Side-chain swaps in a minibinder against a Bacteroidota DNA methyltransferase

The target is a site-specific DNA-methyltransferase (adenine-specific) from Bacteroidota, possibly just one domain of it.

Target sequence: MMGKFNHKIEYQFQTPPSVCRYMVSLLPNGIRSVLEPTPGLGNLVSALWQYDVTDPVDYFLLDKNRRFDAVVMNPPFSHRTADLENAPKGYGTGLKVGYRILVECMHKSDTVIALMPWFTIGDSDVRLRYLKNFGLISVTALPRKTFQYARIQTVILHLQKGYKGETTFKVFDLLPSVRSMQEASQIELF

Starting binder: NLEIKRRRLKIKLDVLREVMKIYGLPLEELEKIYEVFYASPGNYERARGLYIKLQRKVVRFIKSQ

This is the structural model for those sequences.
């Protein structure tokens, strides 16, 4: 029973449709194959309907050598939400798990769109410099209310390998997308 | 984990159906995929393959507009 799904918990961490559409809008032209390494309930996968999406049941069983035209991701923010059964020993907990998946995905594609906790870039010069050196086109700050029952500041990282320009800082306004989530059946995700 | 895979494919089919309705495309081919999908859980790979082919056709049509 506990191993199935707790529908209430899953709804608490769903990415809002407007955020999903924004993340997909960042993809350049010419993208065909897309990896969503940790799909959860599939909100990002639904927004990626135009692409050939790989949405593994368990990221750690994905062929390590596969490459993709892009990665669009929202990895688990805590070890309690991550299934590490097939992960290498000592893979990490919490932020370390999510960031490690991000870095691995940066080796799978030149284009990575990642929803991450703010402290990914805010608490480590090493992580920030690594991301910048890869190519950081923009950082979009999301409101702390983005996830219904979890008050955490998050950002969307737009990573493009080889980008050398200045990084743009953006702020995302959830209104009115948050207001219409319950009214937005399948229609607003498309 | 077949249950999870089927749930994800169902969502993809439902999304494609709404897109096709918006663009006024005939739904006959998609409805055949639903038939394969619901006939047996063991038809997952077949239904997925049919979905991919149709999805590519729909995307090409939309981009050609």
């Amino acid at each position: 029973m506990m191993g199935k799904f707790n529908h209430k918990i899953e709804y608490q961490f769903q990415t809002p449709p407007s955020v999903c559409r924004y993340m997909v809008s960042l993809l350049p032209n010419g993208i065909r194959s897309v990896l969503e390494p940790t799909p959860g309930l599939g909100n990002l996968v639904s927004a990626l309907w135009q692409y050939d999406v790989t949405d593994p049941v368990d990221y750690f069983l994905l062929d390590k050598n596969r490459r993709f035209d892009a990665v669009v991701m929202n990895p688990p923010f805590s070890h309690r939400t991550a299934d590490l059964e097939n992960a290498p020993k000592g893979y990490g907990t919490g932020l370390k798990v999510g960031y490690r998946i991000l870095v691995e995905c940066m080796h799978k594609s030149d284009t990575v769109i990642a929803l991450m906790p703010w402290f990914t870039i805010g608490d480590s010069d090493v992580r920030l410099r690594y991301l910048k050196n890869f190519g950081l086109i923009s950082v979009t700050a999301l409101p702390r209310k983005t996830f219904q029952y979890a008050r955490i500041q998050t950002v969307i990282l737009h990573l493009q390998k080889g980008y050398k320009g200045e990084t743009t800082f953006k702020v995302f306004d959830l209104l009115p997308s948050v207001r219409s989530m319950q009214e937005a059946s399948q229609i607003e995700l498309f | 984990n077949l249950e999870i895979k089927r749930r994800r494919l169902k969502i993809k089919l439902d999304v494609l159906r709404e897109v096709m309705k918006i663009y006024g495309l005939p739904l006959e081919e998609l409805e055949k995929i639903y038939e394969v999908f619901y006939a047996s859980p063991g038809n997952y790979e077949r239904a997925r393959g049919l979905y991919i082919k149709l999805q590519r056709k729909v995307v090409r049509f939309i981009k050609s507009q």

All structures and binding effects described here are predicted by computer, and none has been measured.

Q: Where does R7N/I11L stand relative to the starting binder, our initial template?

A: Ahead of it in predicted binding, so it becomes the template. Both swaps sit in the binder's first helix. I11 only grazes target L41 and S46, whereas L11 packs against target G42 and S46. R7 brushes target F5, G40 and L41, while N7 makes no lasting contact, and binder R56 loses its salt bridge to target D52. Leucine branches farther from the backbone than isoleucine and may fit this surface better, though the two swaps share the credit.

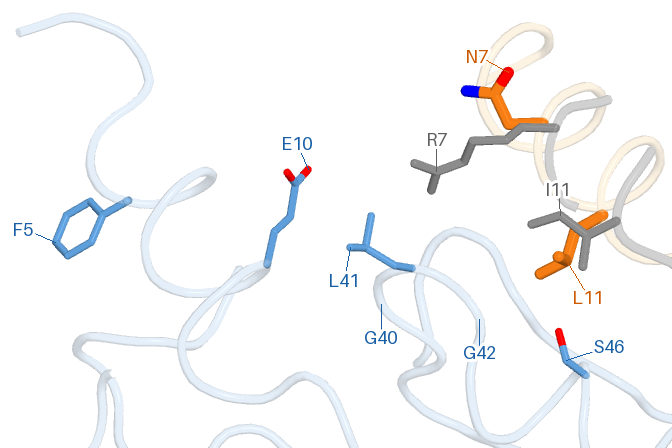
I11L and R7N near target G40, L41, G42 and S46, with old side chains gray, new ones orange and target residues blue. These views use one predicted model apiece and draw its polar contacts as dashes; the discussion ignores those that don't recur across predictions.

Q: How should Q55R be ranked against the template?

A: Far above it in predicted binding, and the swap is kept. In the binder's third helix, Q55 hydrogen-bonds to the backbone of target W49. R55 bonds to the backbones of W49, Q50 and Y51, packs against Y51 and forms a salt bridge with target D52. Binder R56 also regains its bridge to D52. Arginine is long, positive and rich in hydrogen-bond donors, which plausibly suits a run of backbone carbonyls beside an acidic side chain.

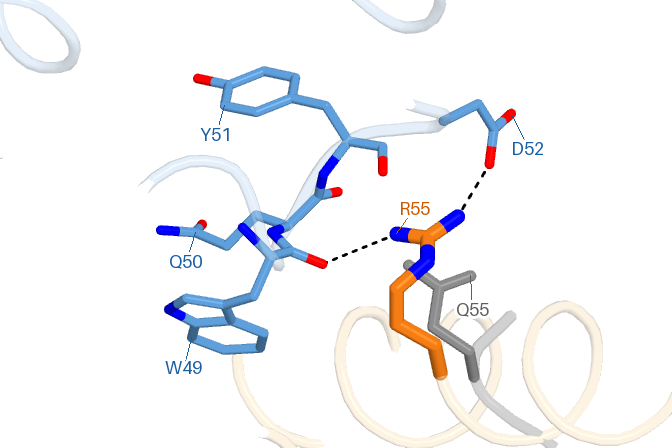
Q55R beside target W49, Q50, Y51 and D52.

Q: Does N7A/V15T outperform the template?

A: No, it is predicted to underperform, and the template stays. In the first helix, V15 packs against target S46, W49, L189 and F190, while T15 keeps only W49. Binder L11 picks up a contact with S46, and position 7 has no stable partner with either side chain. Reduced packing at 15 could matter, but this step cannot separate it from the loss of asparagine.

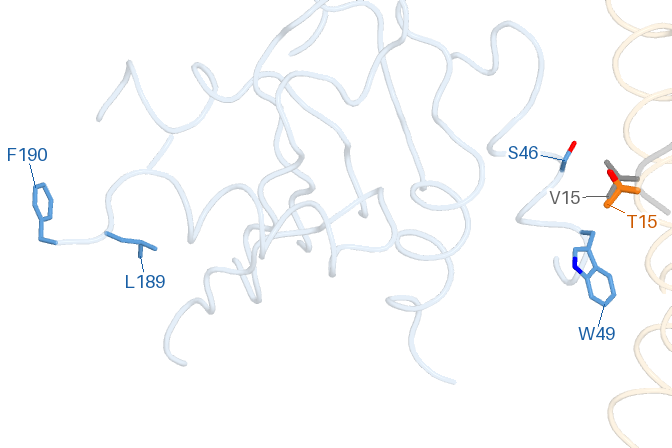
V15T with target S46, W49, L189 and F190.

Q: Where does N1Q/N7R stand relative to the template?

A: About level in predicted binding, so neither swap is adopted. At the binder's N-terminus, Q1 rests against target V57 just as N1 does, and R7, like N7, finds no steady partner. Arginine's return at little apparent cost hints that leucine drove the gain in the first step, although the swap at position 1 clouds the comparison.

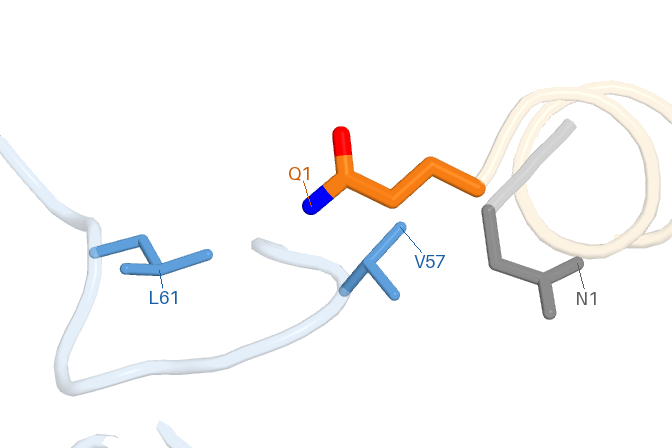
N1Q near target V57 and L61.

Q: How should E3Q/I4L be ranked against the template?

A: Below it in predicted binding, and both swaps are dropped. Near the start of the first helix, L4 packs against target V57 as I4 does, and neither E3 nor Q3 holds a target contact. The contacts do not explain the decline, which could come from the lost charge, the altered shape or both.

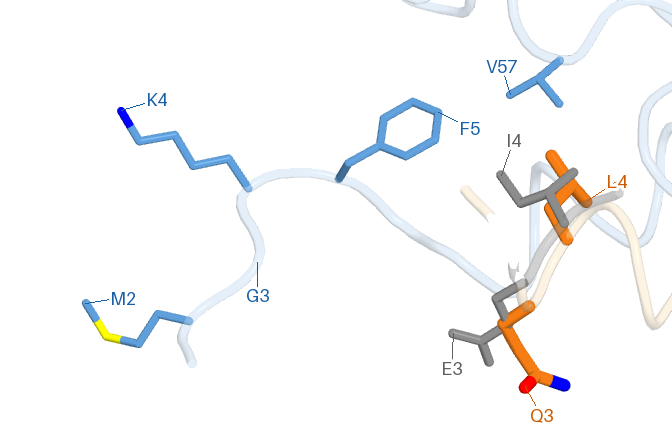
I4L and E3Q with target M2, G3, K4, F5 and V57.

Q: Does R55E outperform the template?

A: No, it is predicted to do far worse and is set aside. R55 ties the third helix to the backbone of target W49 through Y51 and to the charge of D52. With glutamate, no reliable bound arrangement emerges, so there are no new contacts to read. A carboxylate cannot donate those hydrogen bonds and would be expected to repel D52.

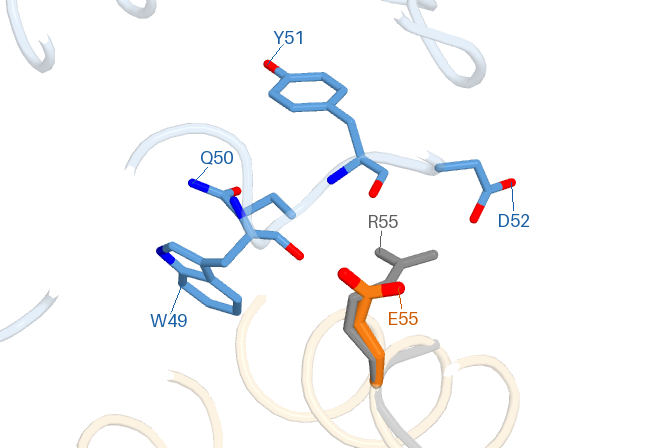
R55E laid onto the template's pose, beside target W49, Q50, Y51 and D52.

Q: Where does V15T/I62V stand relative to the template?

A: Ahead in predicted binding, and both swaps carry forward. T15 gives up valine's contacts with target L189 and F190, but still packs against S46 and W49 and adds a hydrogen bond to S46. Near the end of the third helix, V62 lies against W49 as I62 does. Binder R8 also gains a salt bridge to target D55. Threonine offers valine's shape with a hydroxyl, a sensible match for a serine beside a tryptophan. Yet V15T made no such bond when paired with N7A, and that design fell behind, so any benefit seems to depend on the accompanying swap.

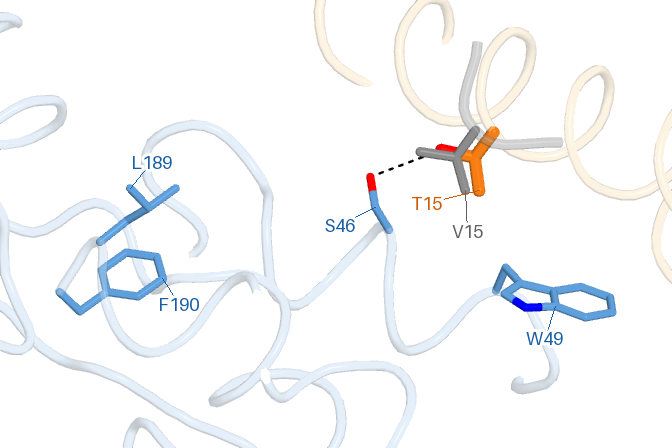
V15T with target S46, W49, L189 and F190.

Q: How should K5L/F37Y be ranked against the template?

A: Roughly level in predicted binding, so the template is unchanged. In the first helix, L5 packs against target V57 as K5 does, suggesting that lysine's carbon chain matters more there than its charge. Position 37, in the second helix, has no lasting target contact as either aromatic residue.

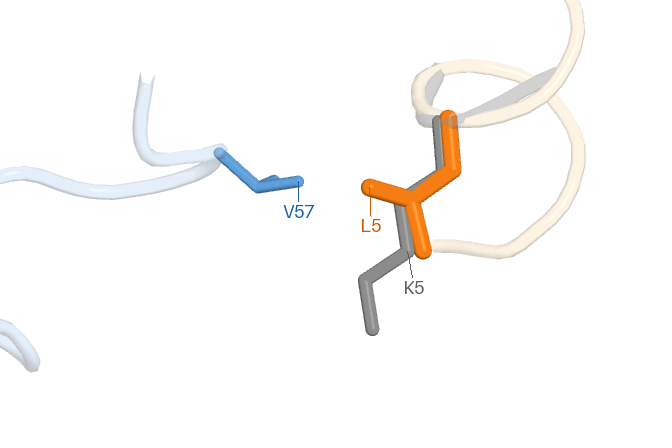
K5L next to target V57.

Q: Does K5L/L25I outperform the template?

A: No, its predicted binding is weaker, and it is not kept. L5 again lies against target V57, and position 25, in a binder loop, has no steady contact before or after. Elsewhere, binder R8 gains a hydrogen bond to the backbone of target G40 but loses its bridge to D55. Binder I4 leaves target V57, and T15 loses its bond to target S46. Since K5L was tolerated alongside F37Y, suspicion falls on L25I, which may shift how the first helix sits.

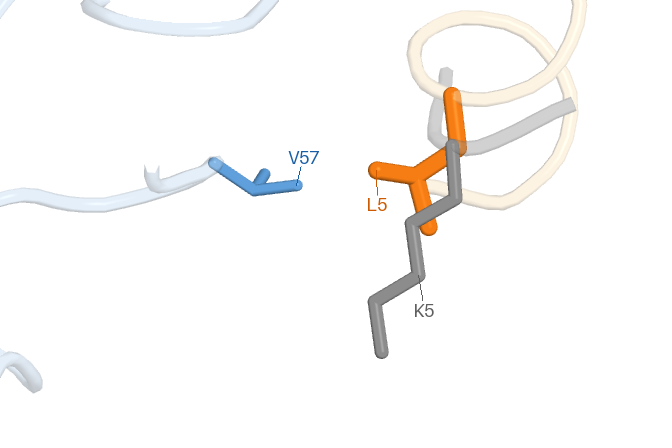
K5L next to target V57.

Q: Where does N7A alone stand relative to the template?

A: Far behind in predicted binding, so asparagine stays. Neither side chain holds a target contact, but neighbouring binder R8 loses its salt bridge to target D55. The effect appears indirect, and the contacts do not fully account for its size. Arginine was tolerated here, so a larger polar side chain may be what helps. N7A is also now the likelier culprit in the earlier N7A/V15T decline.

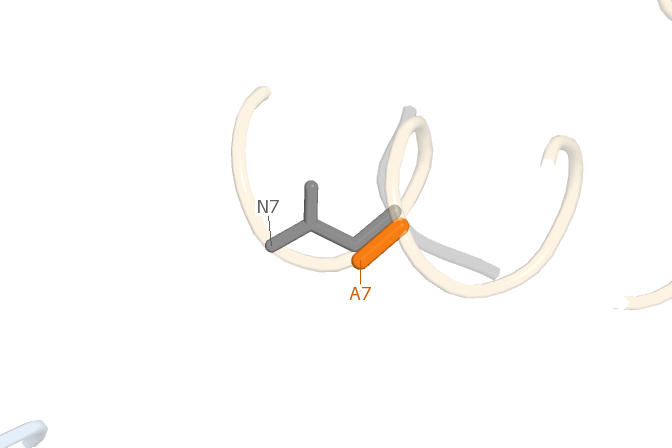
N7A, with no target residue close enough to be drawn.

Q: How should E3A be ranked against the template?

A: Below it in predicted binding, so E3 remains. This first-helix position has no stable target contact with either side chain, leaving the result unexplained by the interface. Both designs that remove this negative charge fall behind, so perhaps glutamate steadies a helix crowded with lysines and arginines.

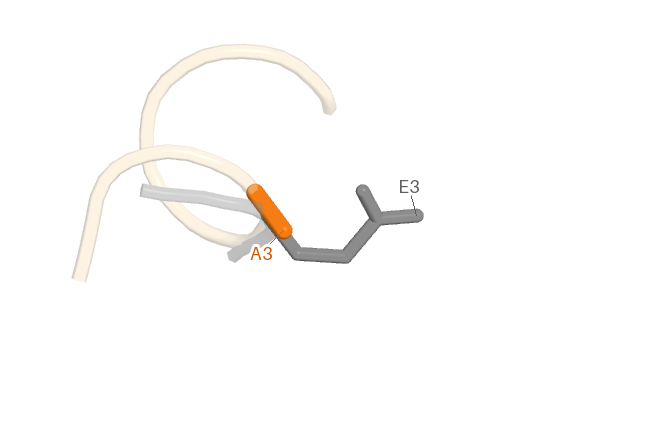
E3A, with no target residue near enough to show.

Q: Does R55Q/V62I outperform the template?

A: No, it is predicted to underperform by a wide margin, and the template holds. Both swaps restore starting residues in the third helix. Q55 keeps hydrogen bonds to the backbones of target W49 and Q50, but lacks arginine's bond to Y51 and its bridge to D52. I62 packs against W49 as V62 does. Given the large gain from Q55R alone, losing arginine is probably the main cost, though position 62 may contribute.

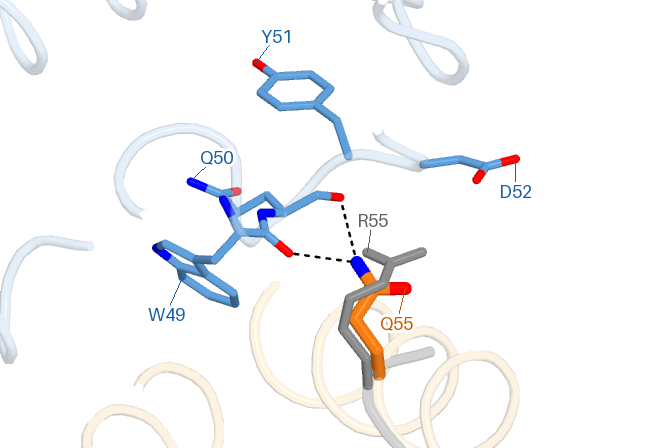
R55Q beside target W49, Q50, Y51 and D52.

Q: Where does R8Y/K12R stand relative to the template?

A: Far behind in predicted binding, and it is discarded. In the template's first helix, R8 packs against target P39, hydrogen-bonds to the backbones of D55 and P56, and forms a salt bridge with D55. K12 packs against target V45 and also pairs with D55. The variant yields no dependable placement on the target. Tyrosine removes a charge and several hydrogen-bond donors, making it the likelier cause, but K12R is not tested separately.

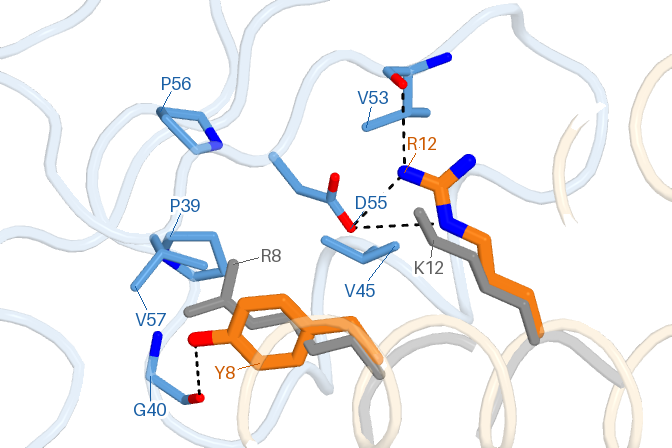
R8Y and K12R with target P39, V45, D55, P56 and V57.

Q: How should V59I be ranked against the template?

A: Far below it in predicted binding, so valine stays. I59 packs against target W49 and Q50 from the third helix, just as V59 does. However, binder R8 and R55 lose their salt bridges to target D55 and D52, respectively, and T15 no longer packs against target S46. One extra carbon may overfill a snug site and nudge both helices out of position.

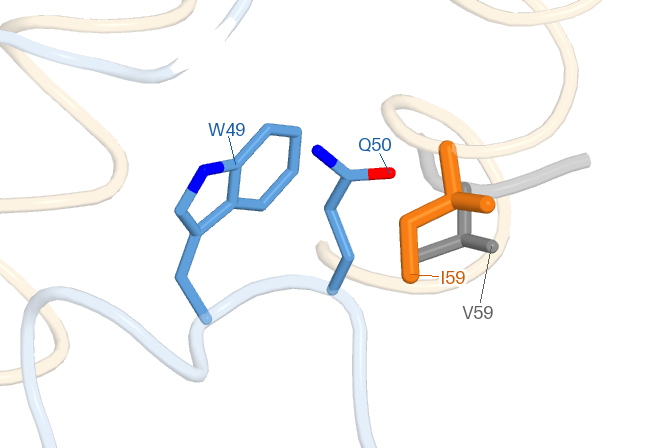
V59I against target W49 and Q50.

Q: Does L11I/G42E outperform the template?

A: No, it is predicted to underperform, and neither swap is kept. L11 packs against target G42, whereas I11 only skims target L41 and S46, as it did at the start. The binder's own position 42, in a loop, has no steady contact as glycine or glutamate. The result agrees with a preference for leucine at 11, though replacing a flexible loop glycine could carry its own cost.

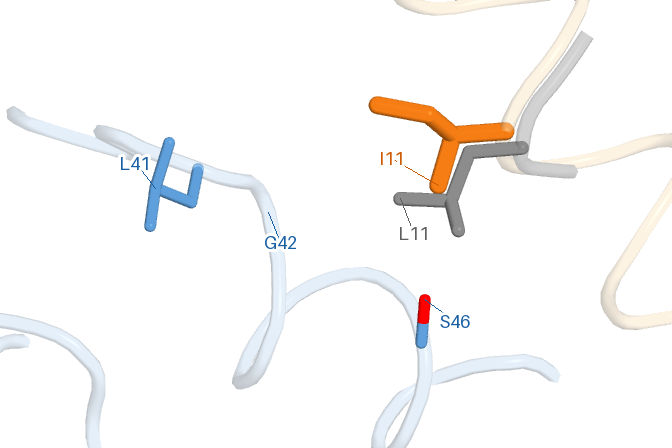
L11I near target L41, G42 and S46.

The best design overall carries R7N/I11L/V15T/Q55R/I62V. It is predicted to bind far better than the starting binder, and its interface is modelled with confidence.

Final binder: NLEIKRNRLKLKLDTLREVMKIYGLPLEELEKIYEVFYASPGNYERARGLYIKLRRKVVRFVKSQ

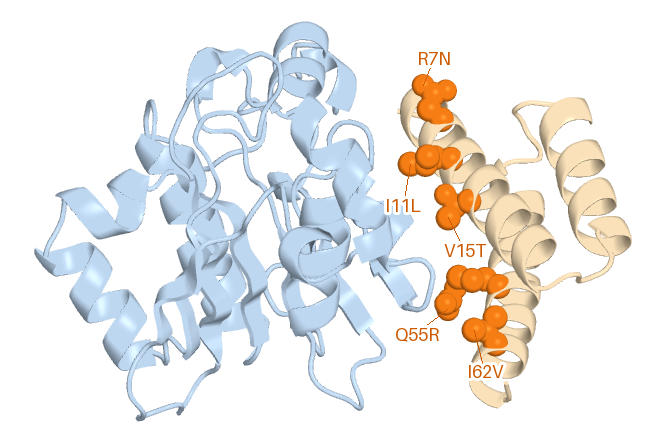
The whole final complex, with the target pale blue, the binder pale orange and side chains that differ from the start as orange spheres.

The predictions favor a binder that meets this target with its first and third helices, placing positive charges at two acidic sites. The clearest preference is arginine at binder position 55, which reaches the backbone of target W49 through Y51 and joins R56 in pairing with target D52. Binder R8 and K12 serve target D55, with R8 also bonding to the nearby backbone.

Around target W49, the predictions favor compact side chains: valines at binder positions 19, 59 and 62, and threonine at 15, which can also bond to target S46. The support for T15 and V62 comes from the pair together. Leucine at 11 appears to suit target G42, while the carbon chains of binder I4 and K5 cover target V57.

The predictions argue against glutamate or glutamine at binder position 55, extra bulk at 59 and replacing R8 and K12 together. They also caution against alanine at 3 or 7, and probably isoleucine at 25, since residues with no steady target contact can still shape predicted binding.